# Mutating a nanobody against a MerR family regulator

An aspartate on a helix of the target, a bacterial MerR family transcriptional regulator, met the starting nanobody through packing, a hydrogen bond and a salt bridge. All structures and binding effects described here were computed, not measured.

Target sequence: MLIYRLYCFAGGEPVAHKSSEVSDMFDIEPRTLFVYESEHLIAPERTPTQRRRYSRRDIERVRLIRELTTVSGINLAGVKVIFSLMEAASKQRLPLPEADFPELAAARHLWE

Starting nanobody: EVQLVESGGGVVQPGGSLRLSCAASGSISSFLAMYWYRQAAGIERELIATIYKTGRQEYVDSVKGRFTISRDNSENTMYLQMNSLRAEDTGLYYCAALGDYRDLLTEYWGQGTLVTVSS

Predicted structure:
């Protein structure tokens, strides 16, 4: 069975996405992505010409931010706290209470 | 769970046209993007066209100007209009879709429809 990660590959090659592609995927303004970066929620790499390139992990972080804000109704301040807690728990190798927070459990790999 | 089914493939002469359809069993309006891939014999599957949730379209250079991706959310169907077909366009054409954040970016794939361009 052939398995692709559509948002990570084009023609079987890994893809680093530019801001416009991510904006069009999530139907958000590029400014929103820049706010996520300024809040340290995502960390896209920069090309030598200073253009942003979003990795698979960056896109999956954007997905989680969209889920927390749009579905769960959490503002960005709350998302920052959640991301900080996830990072701290990962560093201390603390288990997540998966039954209580399935959306965070599904995203645990982002902090490993 | 959404299923994708392609149709519209067939045999056509060089310079001819075909329109492929990708019918979804559920709503396509929430997909982050939809895609057309093609696979010629002995070659890896190749992305040829993308339509994003915003409606913005992207194409690989080999089909740009000849192929047009579109979608109709009310009919839950994506299309690929293929004009000025060439022998090298022969292959199995797949539609694919990327689910939204509520769907954990699930990847949906069709079974493919065959396009043969021959004189």
């Amino acid at each position: 069975m052939l398995i692709y990660r559509l948002y990570c590959f084009a023609g079987g090659e890994p893809v680093a996405h530019k801001s416009s592609e991510v904006s069009d995927m999530f139907d958000i303004e590029p400014r929103t992505l820049f706010v996520y970066e300024s809040e340290h929620l995502i960390a896209p790499e920069r090309t030598p010409t200073q253009r942003r390139r979003y990795s698979r992990r960056d896109i999956e972080r954007v997905r989680l931010i969209r889920e927390l804000t749009t579905v769960s109704g959490i503002n960005l301040a709350g998302v920052k706290v959640i991301f900080s807690l996830m990072e701290a728990a990962s560093k201390q190798r603390l288990p997540l209470p998966e039954a209580d927070f399935p959306e965070l459990a599904a995203a645990r790999h982002l902090w490993e | 769970e959404v299923q994708l089914v392609e149709s519209g493939g067939g045999v056509v002469q060089p310079g001819g046209s075909l329109r492929l359809s990708c019918a979804a069993s559920g709503s396509i309006s929430s997909f982050l993007a939809m895609y057309w891939y093609r696979q010629a014999a002995g070659i890896e599957r190749e992305l040829i066209a993308t339509i994003y949730k915003t409606g913005r379209q992207e194409y690989v250079d080999s089909v740009k100007g000849r192929f047009t991706i579109s979608r109709d959310n009310s009919e839950n169907t994506m299309y690929l209009q293929m004009n000025s077909l060439r022998a090298e366009d022969t292959g199995l054409y797949y539609c694919a879709a990327l689910g939204d954040y509520r769907d954990l970016l699930t990847e949906y794939w069709g079974q493919g429809t065959l396009v043969t361009v021959s004189s």

That aspartate was target D24. Numbering runs sequentially along each chain rather than following an antibody scheme. Each candidate was built from, and compared with, the best design so far, called the working design.

## E58L

The E58L variant was predicted to lose much of its affinity and was set aside. Binder E58, in the framework, lay near the like charge of target E21. Leucine removed that apparent repulsion, yet no reliable pose emerged. The contacts did not explain the loss.

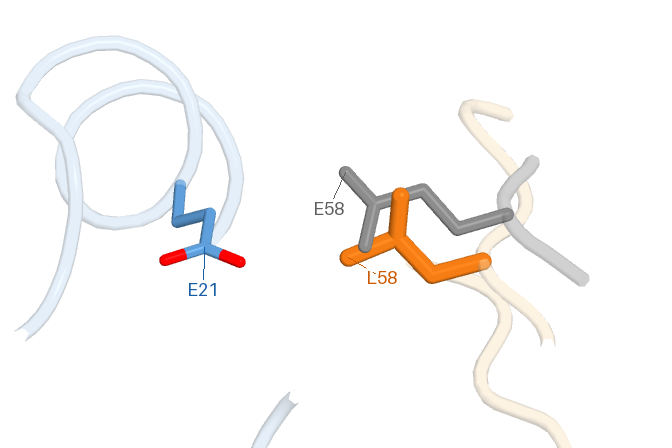
E58L near target E21, with the old side chain gray, the new one orange and target residues blue. Each close-up shows one of several predicted models, with close polar atoms joined by dashes; some don't hold up in repeat predictions, and the text doesn't count them.

## K53E

K53E was dropped, with far worse predicted binding. Binder K53, in CDR2, had only grazed target D24, M25 and D27, and the mutant could not be placed reliably. A negative charge probably suited this acidic stretch poorly.

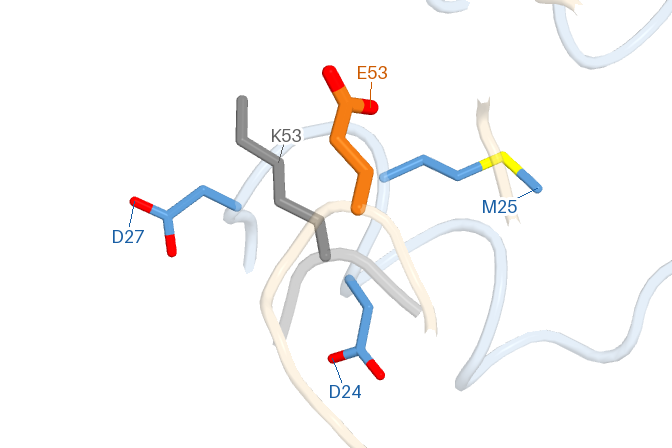
K53E beside target D24, M25 and D27.

## R56E

Against R56E, the working design remained by far the better predicted binder. Binder R56, in CDR2, had rested against target D24 and formed a salt bridge with it. Glutamate left the pose uncertain, plausibly because attraction became repulsion.

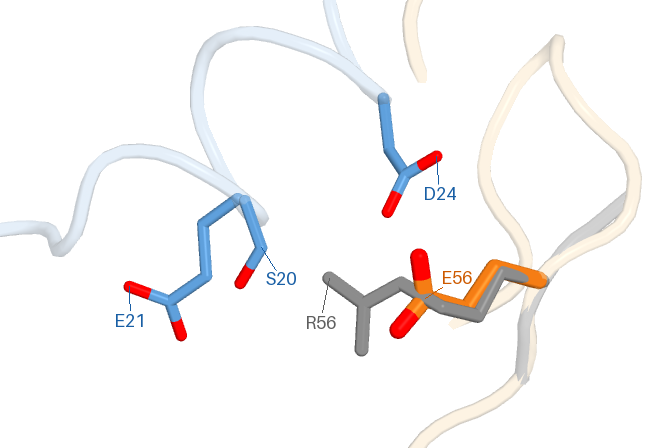
R56E laid onto the earlier design's pose, with target S20, E21 and D24.

## T54S/R102Y

The T54S/R102Y mutant looked like a large improvement in predicted binding and became the working design. In CDR2, the smaller serine kept threonine's hydrogen bond to target D24 and its packing with D24 and D27, while adding a backbone-to-backbone bond with D24. In CDR3, arginine had touched target V71, whereas tyrosine found no steady partner.

The pose shifted, bringing binder L105 against target I59. Closer backbone pairing may have helped, but neither mutation was tested alone.

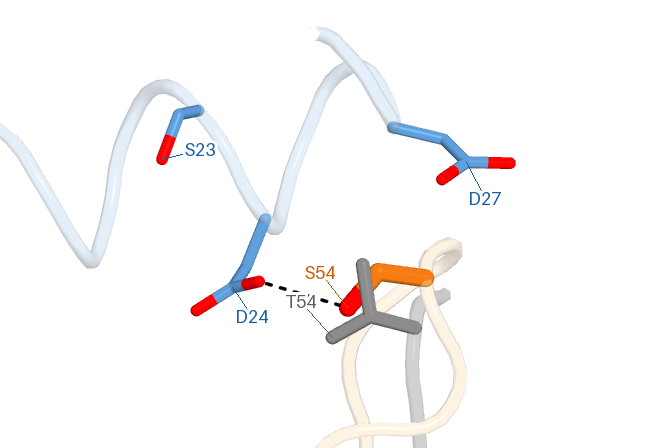
T54S with target S23, D24 and D27.

## D100F

D100F gained predicted affinity and was carried forward. Binder D100, in CDR3, had scarcely reached target R63, while phenylalanine lay against both E60 and R63. The ring probably covered the nonpolar stems of those side chains and avoided placing an acid near E60. As the pose moved, binder K53 also met target F26.

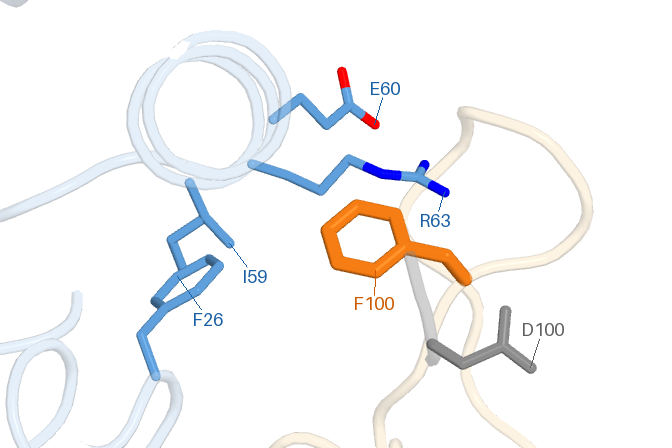
D100F with target F26, I59, E60 and R63, the old binder laid onto the new pose.

## F100E/L105H

F100E/L105H was rejected, as its modelled binding was far worse. Glutamate gave up the ring's packing and only brushed target F26 and R63. Binder L105, also in CDR3, had nestled against target R56, I59 and E60, making backbone hydrogen bonds to R56 and E60; histidine held no lasting contact. Either loss of hydrophobic packing could have been responsible.

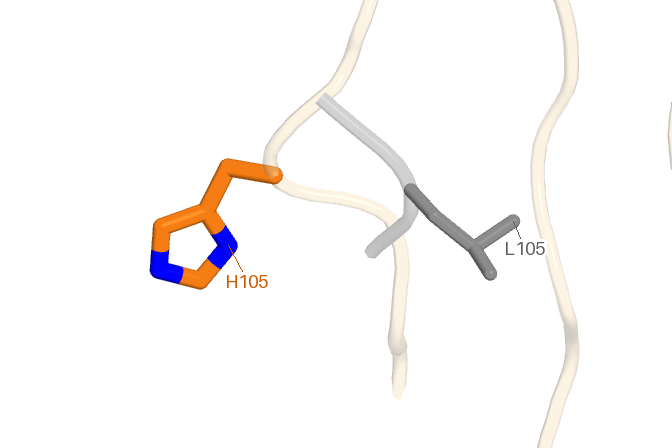
L105H, with the old binder laid onto the new pose.

## L105R

The working design was expected to bind far better than the L105R candidate and stayed in place. Arginine only skimmed target R56 and E60, losing leucine's packing and backbone bonds, and in the shifted pose binder F100 left target E60. This single mutation suggested that a compact hydrophobic side chain suited the surface around target I59, despite the charges bordering it.

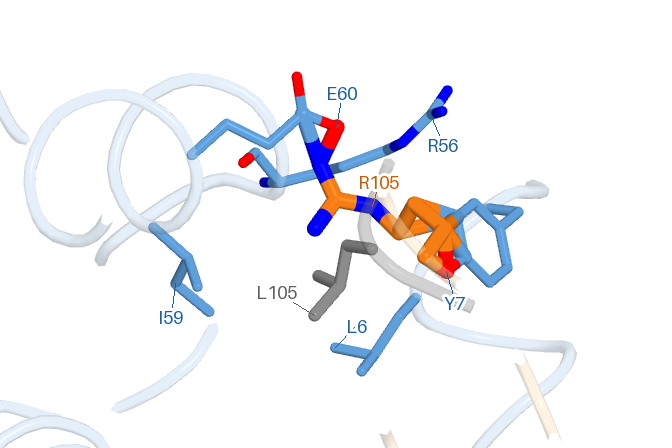
L105R with target L6, Y7, R56, I59 and E60.

## S54N

S54N looked like a wash in the predictions, so serine stayed. Asparagine preserved the hydrogen bonding to target D24 and the packing with D24 and D27. Elsewhere, a shift traded some of binder K53's contacts for framework contacts with target L6. Another small polar residue evidently could serve here.

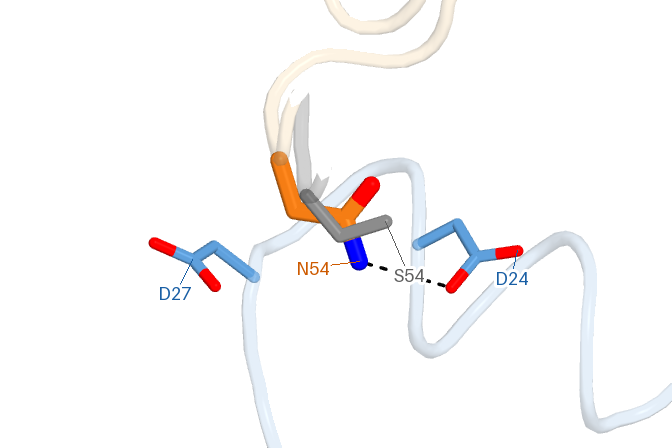
S54N beside target D24 and D27.

## Y52R/Y102I

The Y52R/Y102I variant lost a great deal of predicted affinity and was discarded. Binder Y52, in CDR2, had hydrogen-bonded to target E21 and lain across E21, D24 and M25. Binder Y102 by then made a backbone hydrogen bond to target R63. The mutant had no dependable pose. Losing the ring at 52 was a plausible cause, though the mutations were not separated.

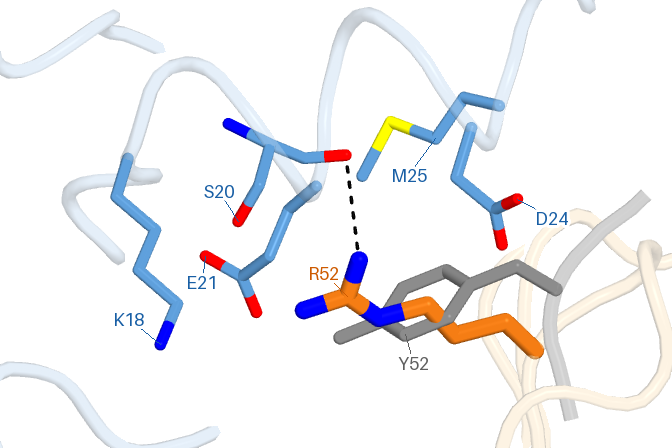
Y52R with target K18, S20, E21, D24 and M25.

## Y102D

Y102D brought no clear gain or loss in computed binding, and tyrosine was retained. Aspartate lost the backbone bond to target R63 and just reached A106. Its neighbour, binder D103, gained a salt bridge to R63 but lost hydrogen bonds to target A107 and H109. An aromatic side chain at 102 thus seemed dispensable.

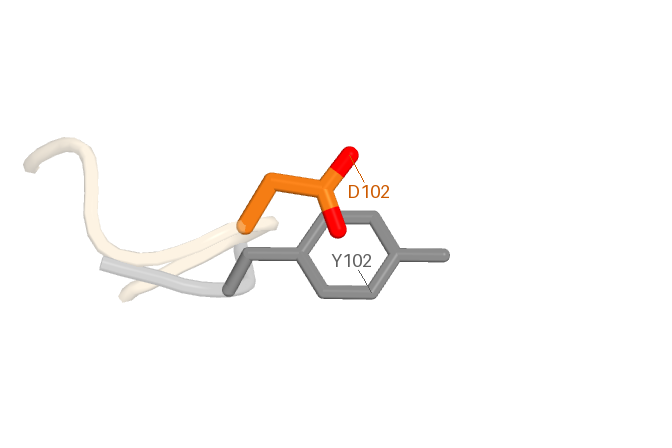
A close-up of Y102D.

## D103G

The D103G candidate was predicted to outperform the working design and replaced it. Binder D103, in CDR3, had leaned on target A106 and H109 and hydrogen-bonded to H109 and the A107 backbone. Glycine made only glancing contacts, so the contacts alone did not explain the gain. Its flexibility may have let the loop settle as the pose shifted.

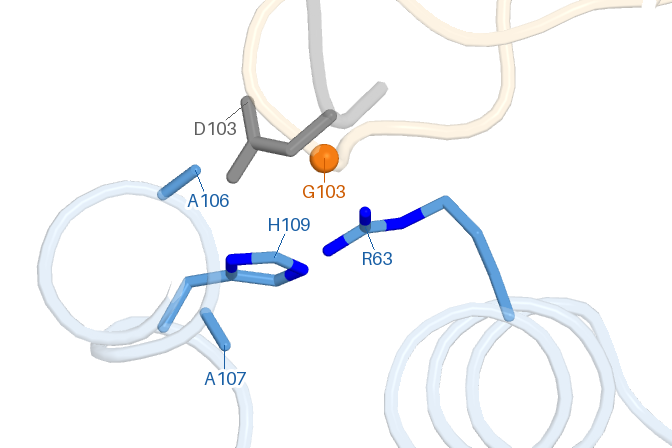
D103G with target R63, A106, A107 and H109.

## S54H

S54H looked like a step backward in predicted binding and was not kept. Histidine still touched target D27 but lost serine's hold on D24. The pose moved, breaking the bonds from binder Y52 to target E21 and from binder K53 to D24. The ring was probably too bulky for a place that accepted serine and asparagine.

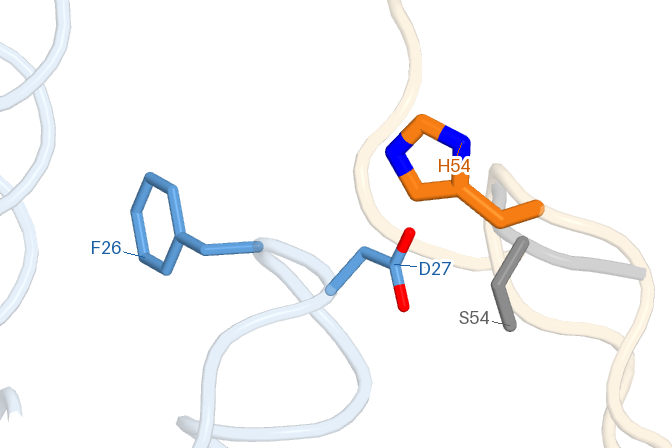
S54H with target F26 and D27, the old binder laid onto the new pose.

## L98V/E107I

L98V/E107I lowered the predicted affinity, leaving the working design unchanged. In CDR3, the shorter valine no longer reached target M25 as leucine had. Binder E107 had lain against target C8 and F9 and hydrogen-bonded to the backbone of F9 and A10. Isoleucine, whose side chain cannot form such bonds, kept only the packing with F9. Either mutation might have caused the decline.

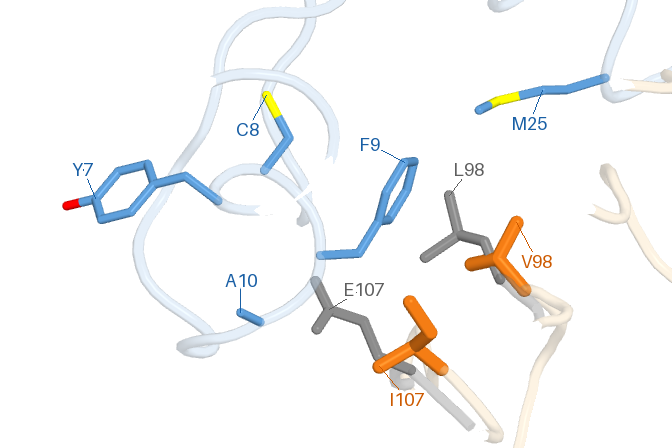
L98V/E107I with target Y7, C8, F9, A10 and M25.

## L32A

L32A made little difference to modelled binding, and leucine stayed. Binder L32, in CDR1, had touched target M25 and F26, while alanine reached only M25. Binder Y52 also lost its hydrogen bond to target E21, suggesting that neither this bond nor bulk at 32 was essential.

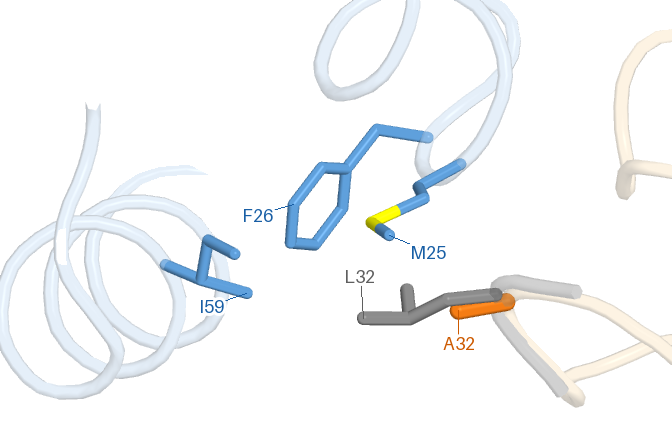
L32A with target M25, F26 and I59.

## Y52M

Compared with Y52M, the working design was by far the stronger predicted binder and was retained. Methionine kept contact with target D24 and M25 but lost E21 entirely. In the altered pose, binder K53 lost its backbone bond to D24 and binder L98 left M25. Since L32A had tolerated losing the E21 hydrogen bond, tyrosine's broad, rigid ring probably mattered more than its hydroxyl.

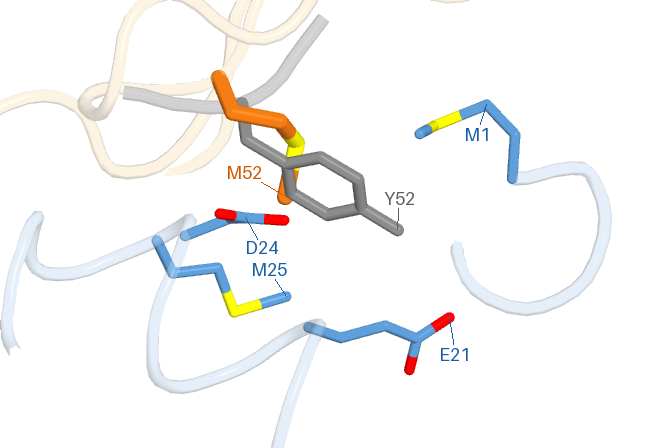
Y52M with target M1, E21, D24 and M25.

## Y52L/E107A

The Y52L/E107A mutant looked like a large setback in predicted binding and was dropped. Leucine touched target E21 and D24 but lacked tyrosine's hydrogen bond and M25 contact. Alanine met target Y7 in place of the C8 to A10 stretch, and the pose shifted. Both positions had fared poorly when mutated before, so neither could take sole blame.

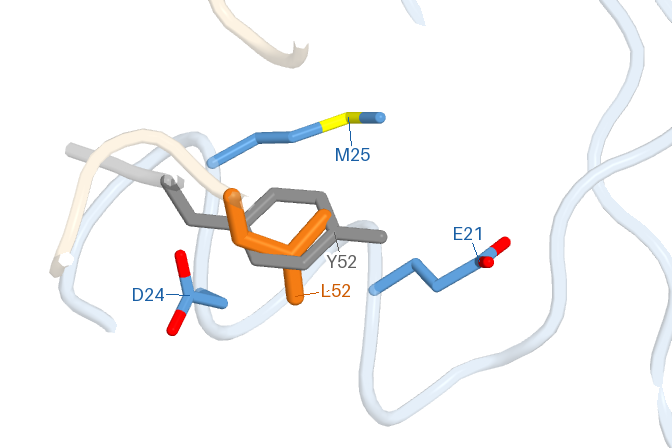
Y52L with target E21, D24 and M25.

## The final design: T54S/D100F/R102Y/D103G

The best design overall carried T54S/D100F/R102Y/D103G. It was predicted to bind far better than the start, and its interface was modelled with confidence.

Final nanobody: EVQLVESGGGVVQPGGSLRLSCAASGSISSFLAMYWYRQAAGIERELIATIYKSGRQEYVDSVKGRFTISRDNSENTMYLQMNSLRAEDTGLYYCAALGFYYGLLTEYWGQGTLVTVSS

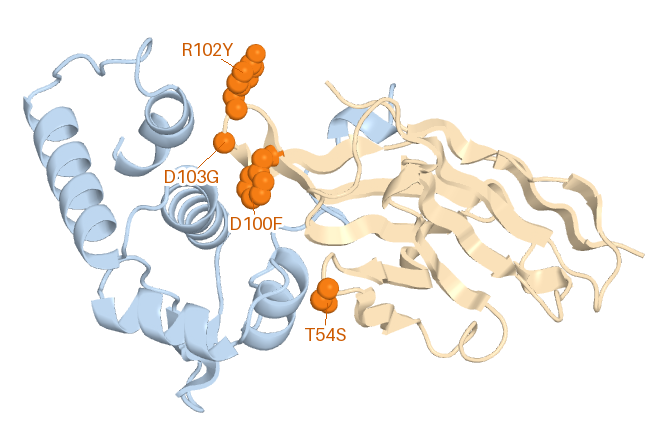
The final complex, with the target pale blue, the binder pale orange and side chains that differ from the start as orange spheres.

## What this target wants from a binder

Along the target's acidic stretch from E21 to D27, the predictions favored a CDR2 with tyrosine at 52, positive side chains at 53 and 56, and a small polar residue, serine or asparagine, at 54 to bond with target D24.

Around target I59, E60 and R63, they favored hydrophobic packing from binder F100 and L105, with glycine at 103 in the intervening loop. Leucine at binder 98 for target M25, and glutamate at binder 107 for the backbone of target F9 and A10, also appeared useful, although that evidence came only from paired mutations. Binder positions 32 and 102 tolerated alanine and aspartate, respectively.

On the binder, the predictions argued against acids at 53 or 56, nonaromatic replacements at 52, a bulky ring at 54, leucine at 58, and charged or polar side chains in place of the hydrophobic pair at 100 and 105.